Minibinder variants against a transglycosylase SLT domain-containing protein

Target sequence: MIDLAALVLTCAPLVAQDTARALIQVESGGNPFAIGVVGGALVRQPVNLPEALATVAALEAAGWNYSVGLGQINKRNFDRYGLSPATAFGPCANLTAMQGILGECFSRASRRAPKQAALRDAFSCYYSGNFLTGHQHGYVGKVLAAWSSKPPSFSHVTASVNPGASQ

Starting binder sequence: ELEILEIISVKFVVDKHDPNAIDDLAKKYDKEAREMKEEIDDDDVDVTWFLVKPDDDDGDDPDLEHFELFFILYRR

Modelled complex:
């Protein structure tokens, strides 16, 4: 249904296709309505935008820190990337923010490490904002495993969800 | 455009060792959401639900998992 490869070319062109595929797989399994929470997980994921927005409203009222969509963009990044909850679930706006966050992380990591190590540190930074926690929690390992494996077809990933909290 | 009409939340516990507990609850809550929507008698109002499972379990019984259930009534 959603052609994620074409969407990455349009909305996150600075991210290599294999890298974007791996991040999307790990963060959301390709579900544009995926919601993750910090410190927990949702058992049921929304299947459309109105339901996703209702879920976010309830999480907000209950004080949960949450992340949304294909790249699991955390609510604290919404202002920086010009997002609202409604637009953050949009596949293109979400992937554009993913590109911005990863690019910022890679720029910071490149100041202190060679390119391959900097990319791994950038994945940790994408996960947690720092160069350590994503390694310690196994997030970097998950991304690298997804990067090296043969992906499932994106045309079959319409309702698959991974809880993206703290990942 | 989304209008939140009501958020209902309930905390509860589940036996960690019951492999069907979450699936059974999901069936129950799907049914309850449908029944709530039918009683509202307004085509523009929907009901959804979700569960949050906290990563840390600070309950007294190590065999129990804590969950928080949310039902949300909203107008499209």
């Amino acid at each position: 249904m959603i052609d994620l490869a074409a969407l990455v070319l349009t909305c996150a062109p600075l991210v290599a296709q294999d890298t974007a595929r791996a991040l999307i797989q790990v963060e959301s399994g390709g579900n544009p309505f995926a919601i993750g929470v910090v410190g927990g997980a949702l058992v049921r994921q929304p299947v459309n935008l109105p339901e996703a927005l209702a879920t976010v409203a309830a999480l907000e009222a209950a004080g949960w820190n949450y992340s949304v969509g294909l790249g699991q963009i955390n609510k604290r990044n919404f202002d920086r990337y010009g997002l609202s909850p409604a637009t953050a679930f949009g596949p293109c706006a979400n992937l554009t923010a993913m590109q911005g966050i990863l690019g910022e992380c890679f720029s910071r990591a490149s100041r202190r490490a060679p390119k391959q190590a900097a990319l791994r540190d950038a994945f940790s930074c994408y996960y947690s904002g720092n160069f350590l926690t994503g390694h310690q929690h196994g997030y970097v390992g998950k991304v690298l495993a997804a990067w090296s494996s043969k992906p499932p077809s994106f045309s079959h990933v319409t309702a698959s969800v991974n809880p993206g909290a703290s990942q | 455009e989304l209008e939140i009409l009501e958020i209902i939340s309930v905390k509860f516990v589940v036996d960690k060792h019951d492999p069907n507990a979450i699936d059974d609850l999901a069936k129950k809550y799907d049914k309850e959401a449908r029944e709530m929507k039918e009683e509202i008698d307004d085509d523009d109002v929907d009901v959804t639900w979700f569960l949050v499972k906290p990563d840390d379990d600070d309950g007294d019984d190590p065999d129990l998992e804590h969950f928080e259930l949310f039902f949300i009534l909203y107008r499209r």

The target is a transglycosylase SLT domain-containing protein, and the binder is a 76-residue minibinder. The site on the target has two main parts. One is an extended stretch from G39 to R44, which includes a short strand. The other is an alanine-rich helical face from P50 to A62, followed by W64 in a loop.

In the starting design, the binder's second strand runs along the extended stretch and pairs with it through backbone hydrogen bonds. Nonpolar side chains from the binder's three strands and both ends of its chain cover the target helix. Nothing here has been assayed: all structures and all effects on binding are model predictions. Each design is made from the running best and compared with it.

With I4L/L51Y/E68R, the binder is predicted to hold the target far less firmly than the starting design, which stays the running best. On the binder's first strand, I4 lies against target A54 and A57, whereas L4 reaches only A57. On the second strand, Y51 keeps the backbone hydrogen bond and packing that L51 has with target V43. On the third, E68 grazes target W64, while R68 finds no lasting partner. Binder D55 also stops resting against target G40. The contact changes look modest for so large a drop, and the loss cannot be assigned to any one mutation.

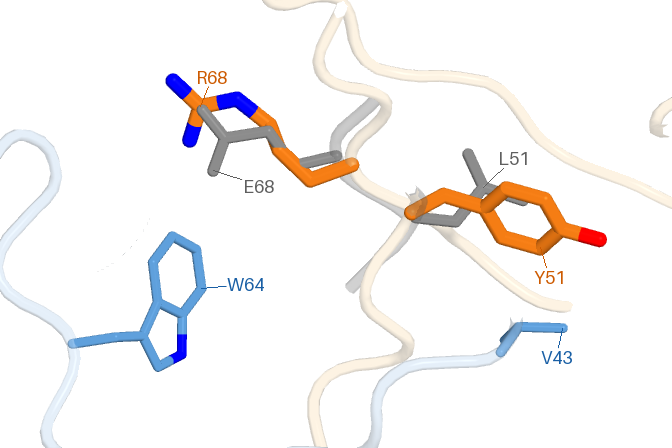
Binder mutations L51Y and E68R with target V43 and W64, showing old side chains in gray, new ones in orange and target residues in blue. Only one of the repeated predictions is pictured each time, with dashes for its possible hydrogen bonds; the description keeps to bonds found in a majority of the models.

The binder is next modified by L2I, and its predicted affinity for the target rises. Position 2 sits in the loop at the binder's N terminus, where leucine and isoleucine both touch P50, L53 and A54 at the start of the target helix. Since the partners are the same, the contacts alone do not explain the gain. Isoleucine branches closer to the backbone and may fit this nonpolar patch more snugly. The L2I design becomes the running best.

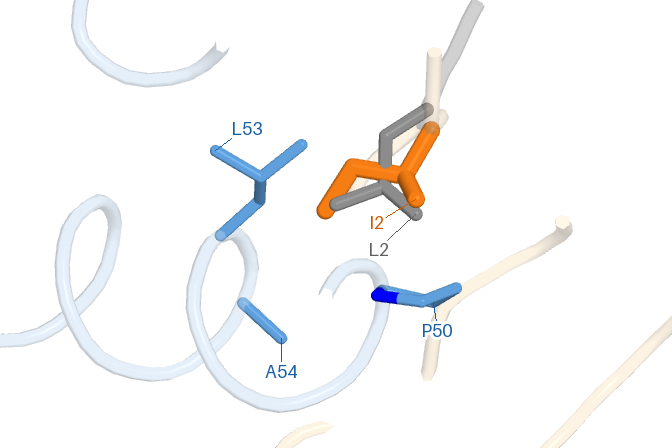
Binder mutation L2I with target P50, L53 and A54.

As for K53V, this design is expected to bind much like the running best. K53, on the binder's second strand, forms a backbone-to-backbone hydrogen bond with target A41, and V53 does the same. That bond uses no side-chain atoms, which may be why trading a long, charged residue for a short, nonpolar one matters so little. Nearby, target V43 gains a contact with binder I22 and loses one with binder F67. The mutation is not carried forward.

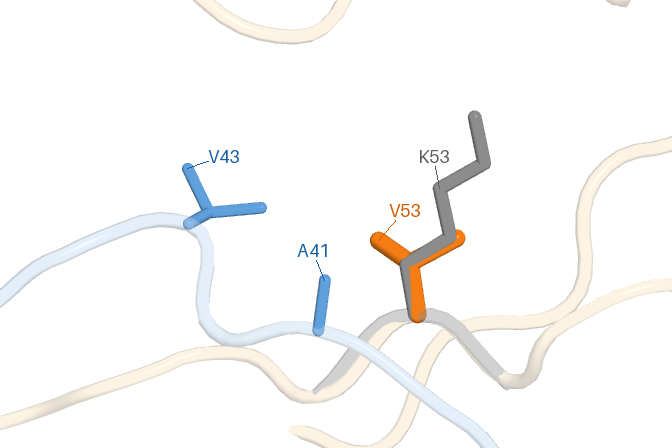
Binder mutation K53V with target A41 and V43.

Binding to the target after W49Y is predicted to be reduced. W49, on the binder's second strand, lies against target R44 and hydrogen bonds to it through the backbone. Y49 preserves both interactions, so no missing contact accounts for the result. A plausible reading is that tryptophan's larger ring system gives the arginine a broader surface to rest on than tyrosine does. The running best keeps W49.

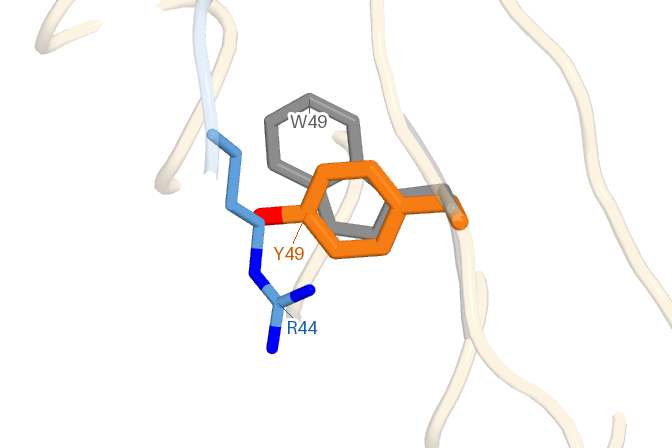
Binder mutation W49Y with target R44.

The D30E variant binds the target about as well in the model. Position 30 lies in the binder's helix. D30 forms a salt bridge with target R44 in the starting design but only brushes it in the running best, and the longer glutamate makes the bridge again. The cost of ordering a flexible side chain and drawing charges out of water may cancel what the pairing offers. D30 stays.

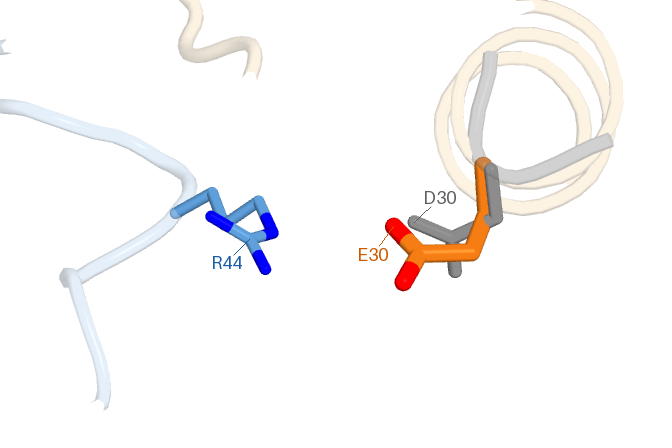
Binder mutation D30E with target R44.

With P54I, the binder is predicted to hold the target more firmly. Position 54 ends the binder's second strand, and both proline and isoleucine lean on target W64. Isoleucine is generally better suited to a strand and offers a larger nonpolar surface, so it may seat this end of the sheet better against the tryptophan. The surrounding contacts shift too: binder E68 gains a hydrogen bond to target W64, and binder F70 reaches target A58. In exchange, binder T48 loses its hydrogen bond to target R44, and binder D55 gives up both its hydrogen bond and its packing with target G40. P54I joins L2I in the running best.

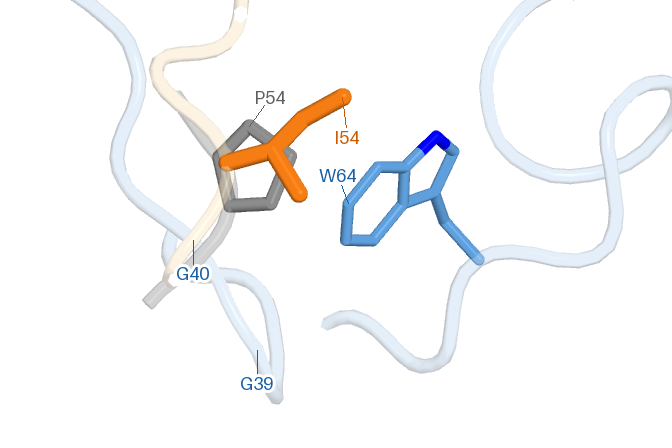
Binder mutation P54I with target G39, G40 and W64.

When the binder is modified by F70H, its computed affinity holds steady. F70, on the binder's third strand, spans target A58 and A62, while the smaller, more polar histidine touches only A58. Elsewhere, binder E68 settles against target W64, and binder F50 loses touch with target L42. Either the lost contacts contribute little or the new one makes up for them. The running best retains F70.

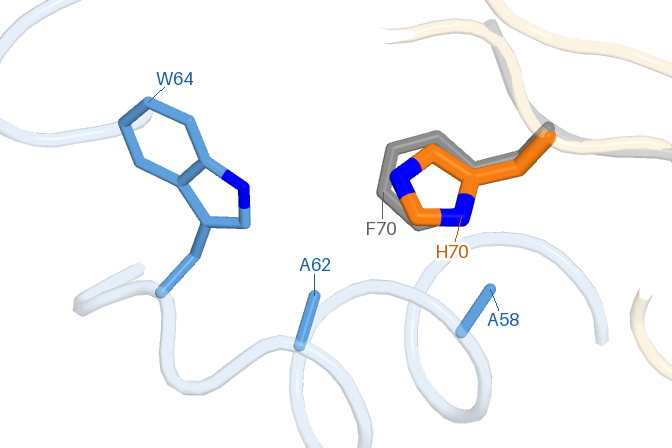
Binder mutation F70H with target A58, A62 and W64.

In the case of I2V/K53V/E65L, the design is expected to bind the target more loosely. Binder I2 covers target P50, L53 and A54, but the shorter valine no longer reaches A54. Binder V53 keeps the backbone bond to target A41, and position 65, on the binder's third strand, has no persistent target contact as either glutamate or leucine. The salt bridge between binder D30 and target R44, present in the current running best, is lost. K53V alone makes little difference in the earlier design, which casts suspicion on I2V or E65L, but neither is isolated. None of the three is kept.

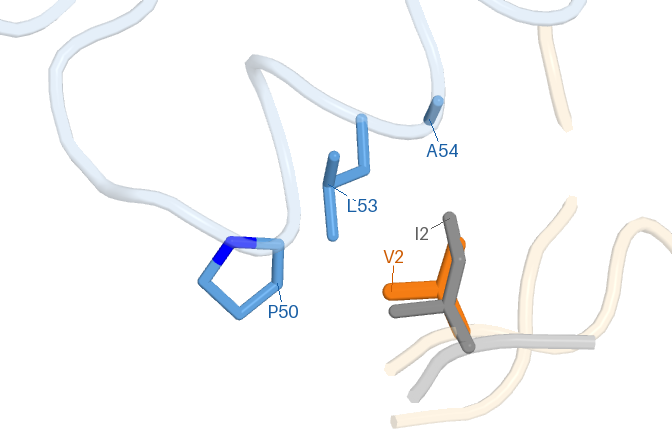
Binder mutation I2V with target P50, L53 and A54.

After L51N, predicted binding to the target is reduced. Like leucine, asparagine in the middle of the binder's second strand pairs its backbone with target V43 and sits against that residue. Its polar amide is probably a poorer neighbor for the valine's methyl groups, even though the contact persists. The salt bridge from binder D30 to target R44 also disappears and may be part of the cost. L51 remains in the running best.

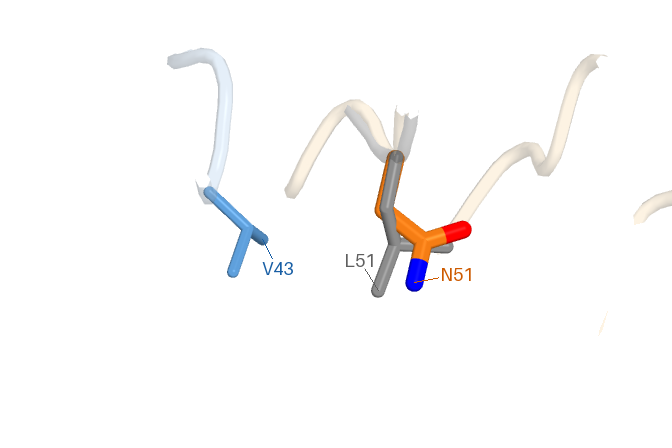
Binder mutation L51N with target V43.

The T48F variant is predicted to bind about as well as the running best. T48, on the binder's second strand, both touches target E51 and hydrogen bonds to it. Phenylalanine stays in contact but has no hydroxyl for the bond, and binder I4 slips off target A54. The larger ring may compensate for these losses, or the hydrogen bond may be worth little in competition with water. The mutation is set aside.

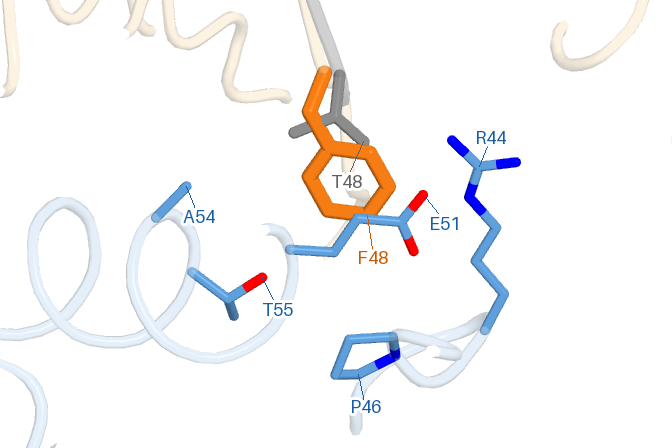
Binder mutation T48F with target R44, P46, E51, A54 and T55.

With D55N, the modelled binder holds the target about as firmly. D55 is in the loop just after the binder's second strand, where it rests against target G39 and shares a backbone hydrogen bond with it. Asparagine has nearly the same shape and keeps both interactions, which suggests that the negative charge is not needed here. The running best is unchanged.

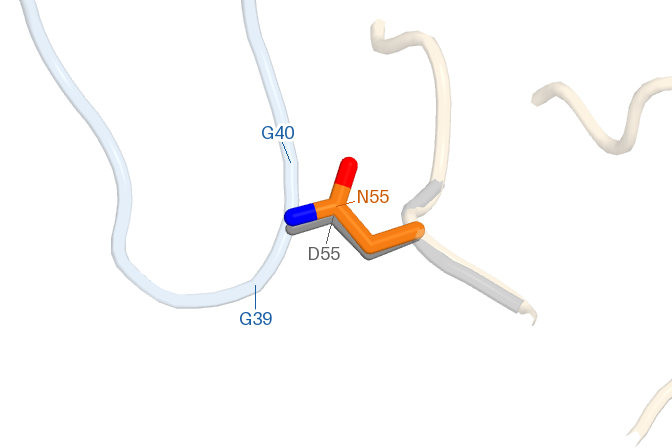
Binder mutation D55N with target G39 and G40.

The binder is then modified by E1S/D41G/F50A, and its predicted affinity rises. At the binder's N terminus, glutamate and serine alike only skim target L53, and binder loop position 41 has no stable target contact before or after. The conspicuous change is on the second strand, where F50 presses against target L42, T55, A58 and L59, while A50 makes only glancing contact with L42 and T55.

Losing this much packing does not explain a gain. One possibility is that the bulky ring crowds the space between the target's strand and helix, and that alanine lets the binder's sheet settle more comfortably. The other two mutations each remove a negative charge, and glycine gives its loop more freedom, so the credit belongs to the set. All three are carried into the running best.

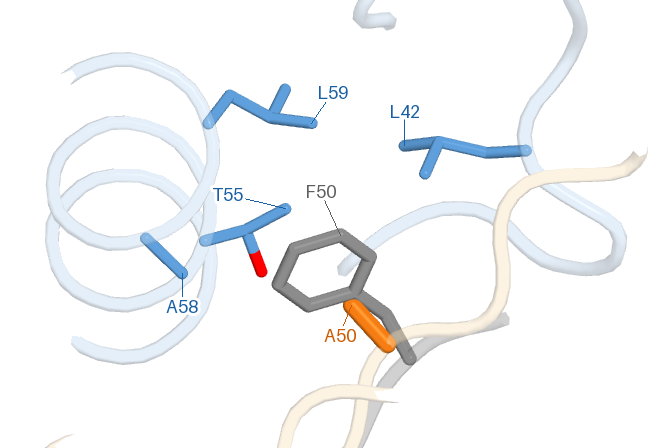
Binder mutation F50A with target L42, T55, A58 and L59.

As for I7Y, the design is computed to bind much like the running best. I7, on the binder's first strand, touches target A58, whereas the longer tyrosine meets A61, about a turn farther along the target helix. Binder F70 also picks up a contact with target L59. Exchanging one alanine partner for another appears to be an even trade, and I7 is retained.

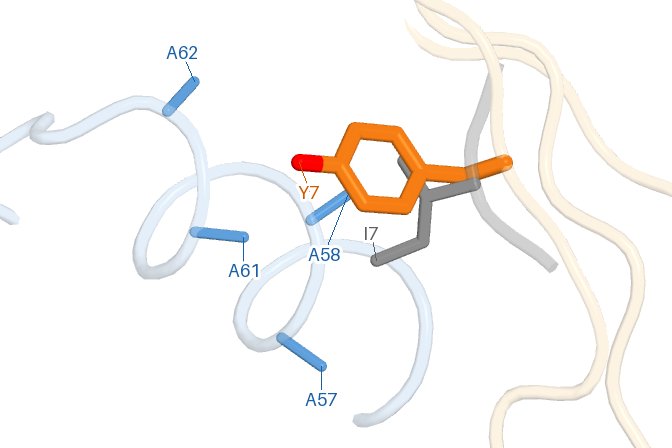
Binder mutation I7Y with target A57, A58, A61 and A62.

Binding after K53V, now made on the current running best, is predicted to be essentially unchanged. Valine again preserves the backbone hydrogen bond that lysine makes with target A41. The nearby binder mutations P54I and F50A do not seem to create a preference between the two side chains. K53 stays.

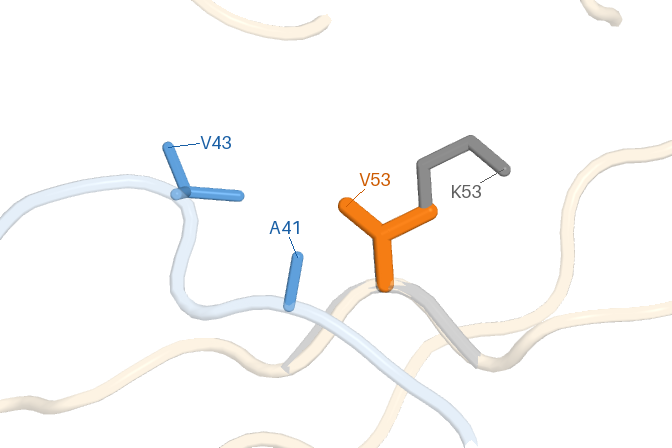
Binder mutation K53V with target A41 and V43.

The K53F variant is expected to bind the target about as well. Phenylalanine keeps the same backbone bond to target A41, and its ring gains no target contact. Lysine, valine and phenylalanine thus fare alike, consistent with a position that contributes through its main chain. The mutation is not adopted.

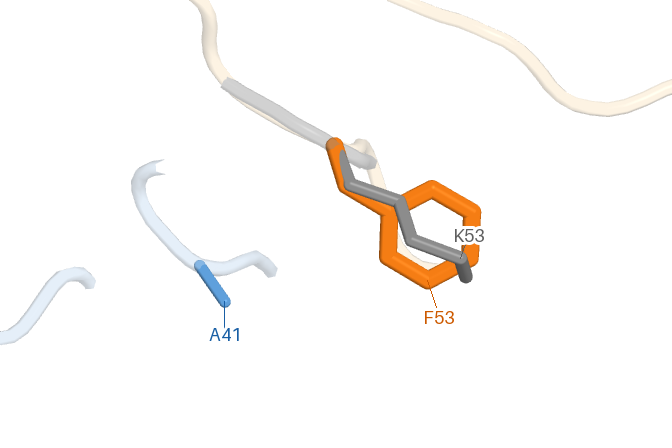
Binder mutation K53F with target A41.

The best design overall carries E1S/L2I/D41G/F50A/P54I. It is predicted to bind far better than the starting design, and its interface is modelled with confidence.

Its sequence is: SIEILEIISVKFVVDKHDPNAIDDLAKKYDKEAREMKEEIGDDDVDVTWALVKIDDDDGDDPDLEHFELFFILYRR

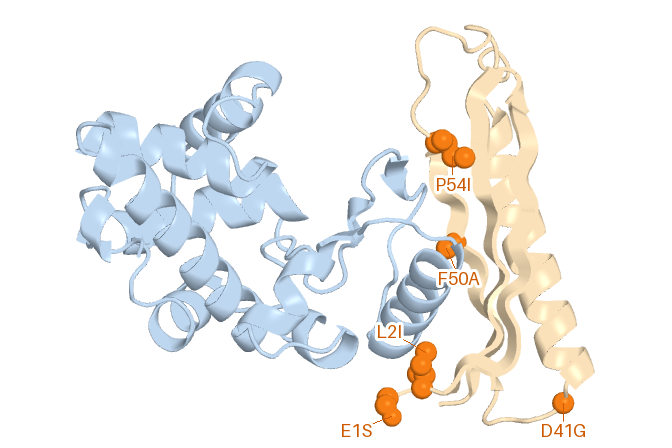
The whole final complex, with the target in pale blue, the binder in pale orange and the side chains that differ from the start as orange spheres.

The predictions favor a binder that lays a strand along the target's G39 to R44 stretch, with backbone hydrogen bonds from binder positions 49, 51, 53 and 55. Along that strand they prefer tryptophan to tyrosine at 49, against target R44; nonpolar leucine to asparagine at 51, against target V43; and isoleucine to proline at 54, against target W64. At the start of the target helix, they prefer isoleucine to leucine at binder position 2. Binder I4, I7, F70, I72 and Y74 complete the largely nonpolar cover over that helix. The best design also has a salt bridge from binder D30 to target R44 and a hydrogen bond from binder E68 to target W64.

A large side chain at binder position 50 appears unnecessary, although alanine is favored there only as part of E1S/D41G/F50A. Extra bulk at binder positions 7, 48 and 53 brings no predicted benefit, and neither do D30E, D55N or F70H. The changes the predictions advise against are W49Y, L51N and the combinations I4L/L51Y/E68R and I2V/K53V/E65L. Overall, they favor intact backbone pairing, a broad aromatic ring beside target R44, and branched nonpolar side chains against target V43, W64 and the start of the helix.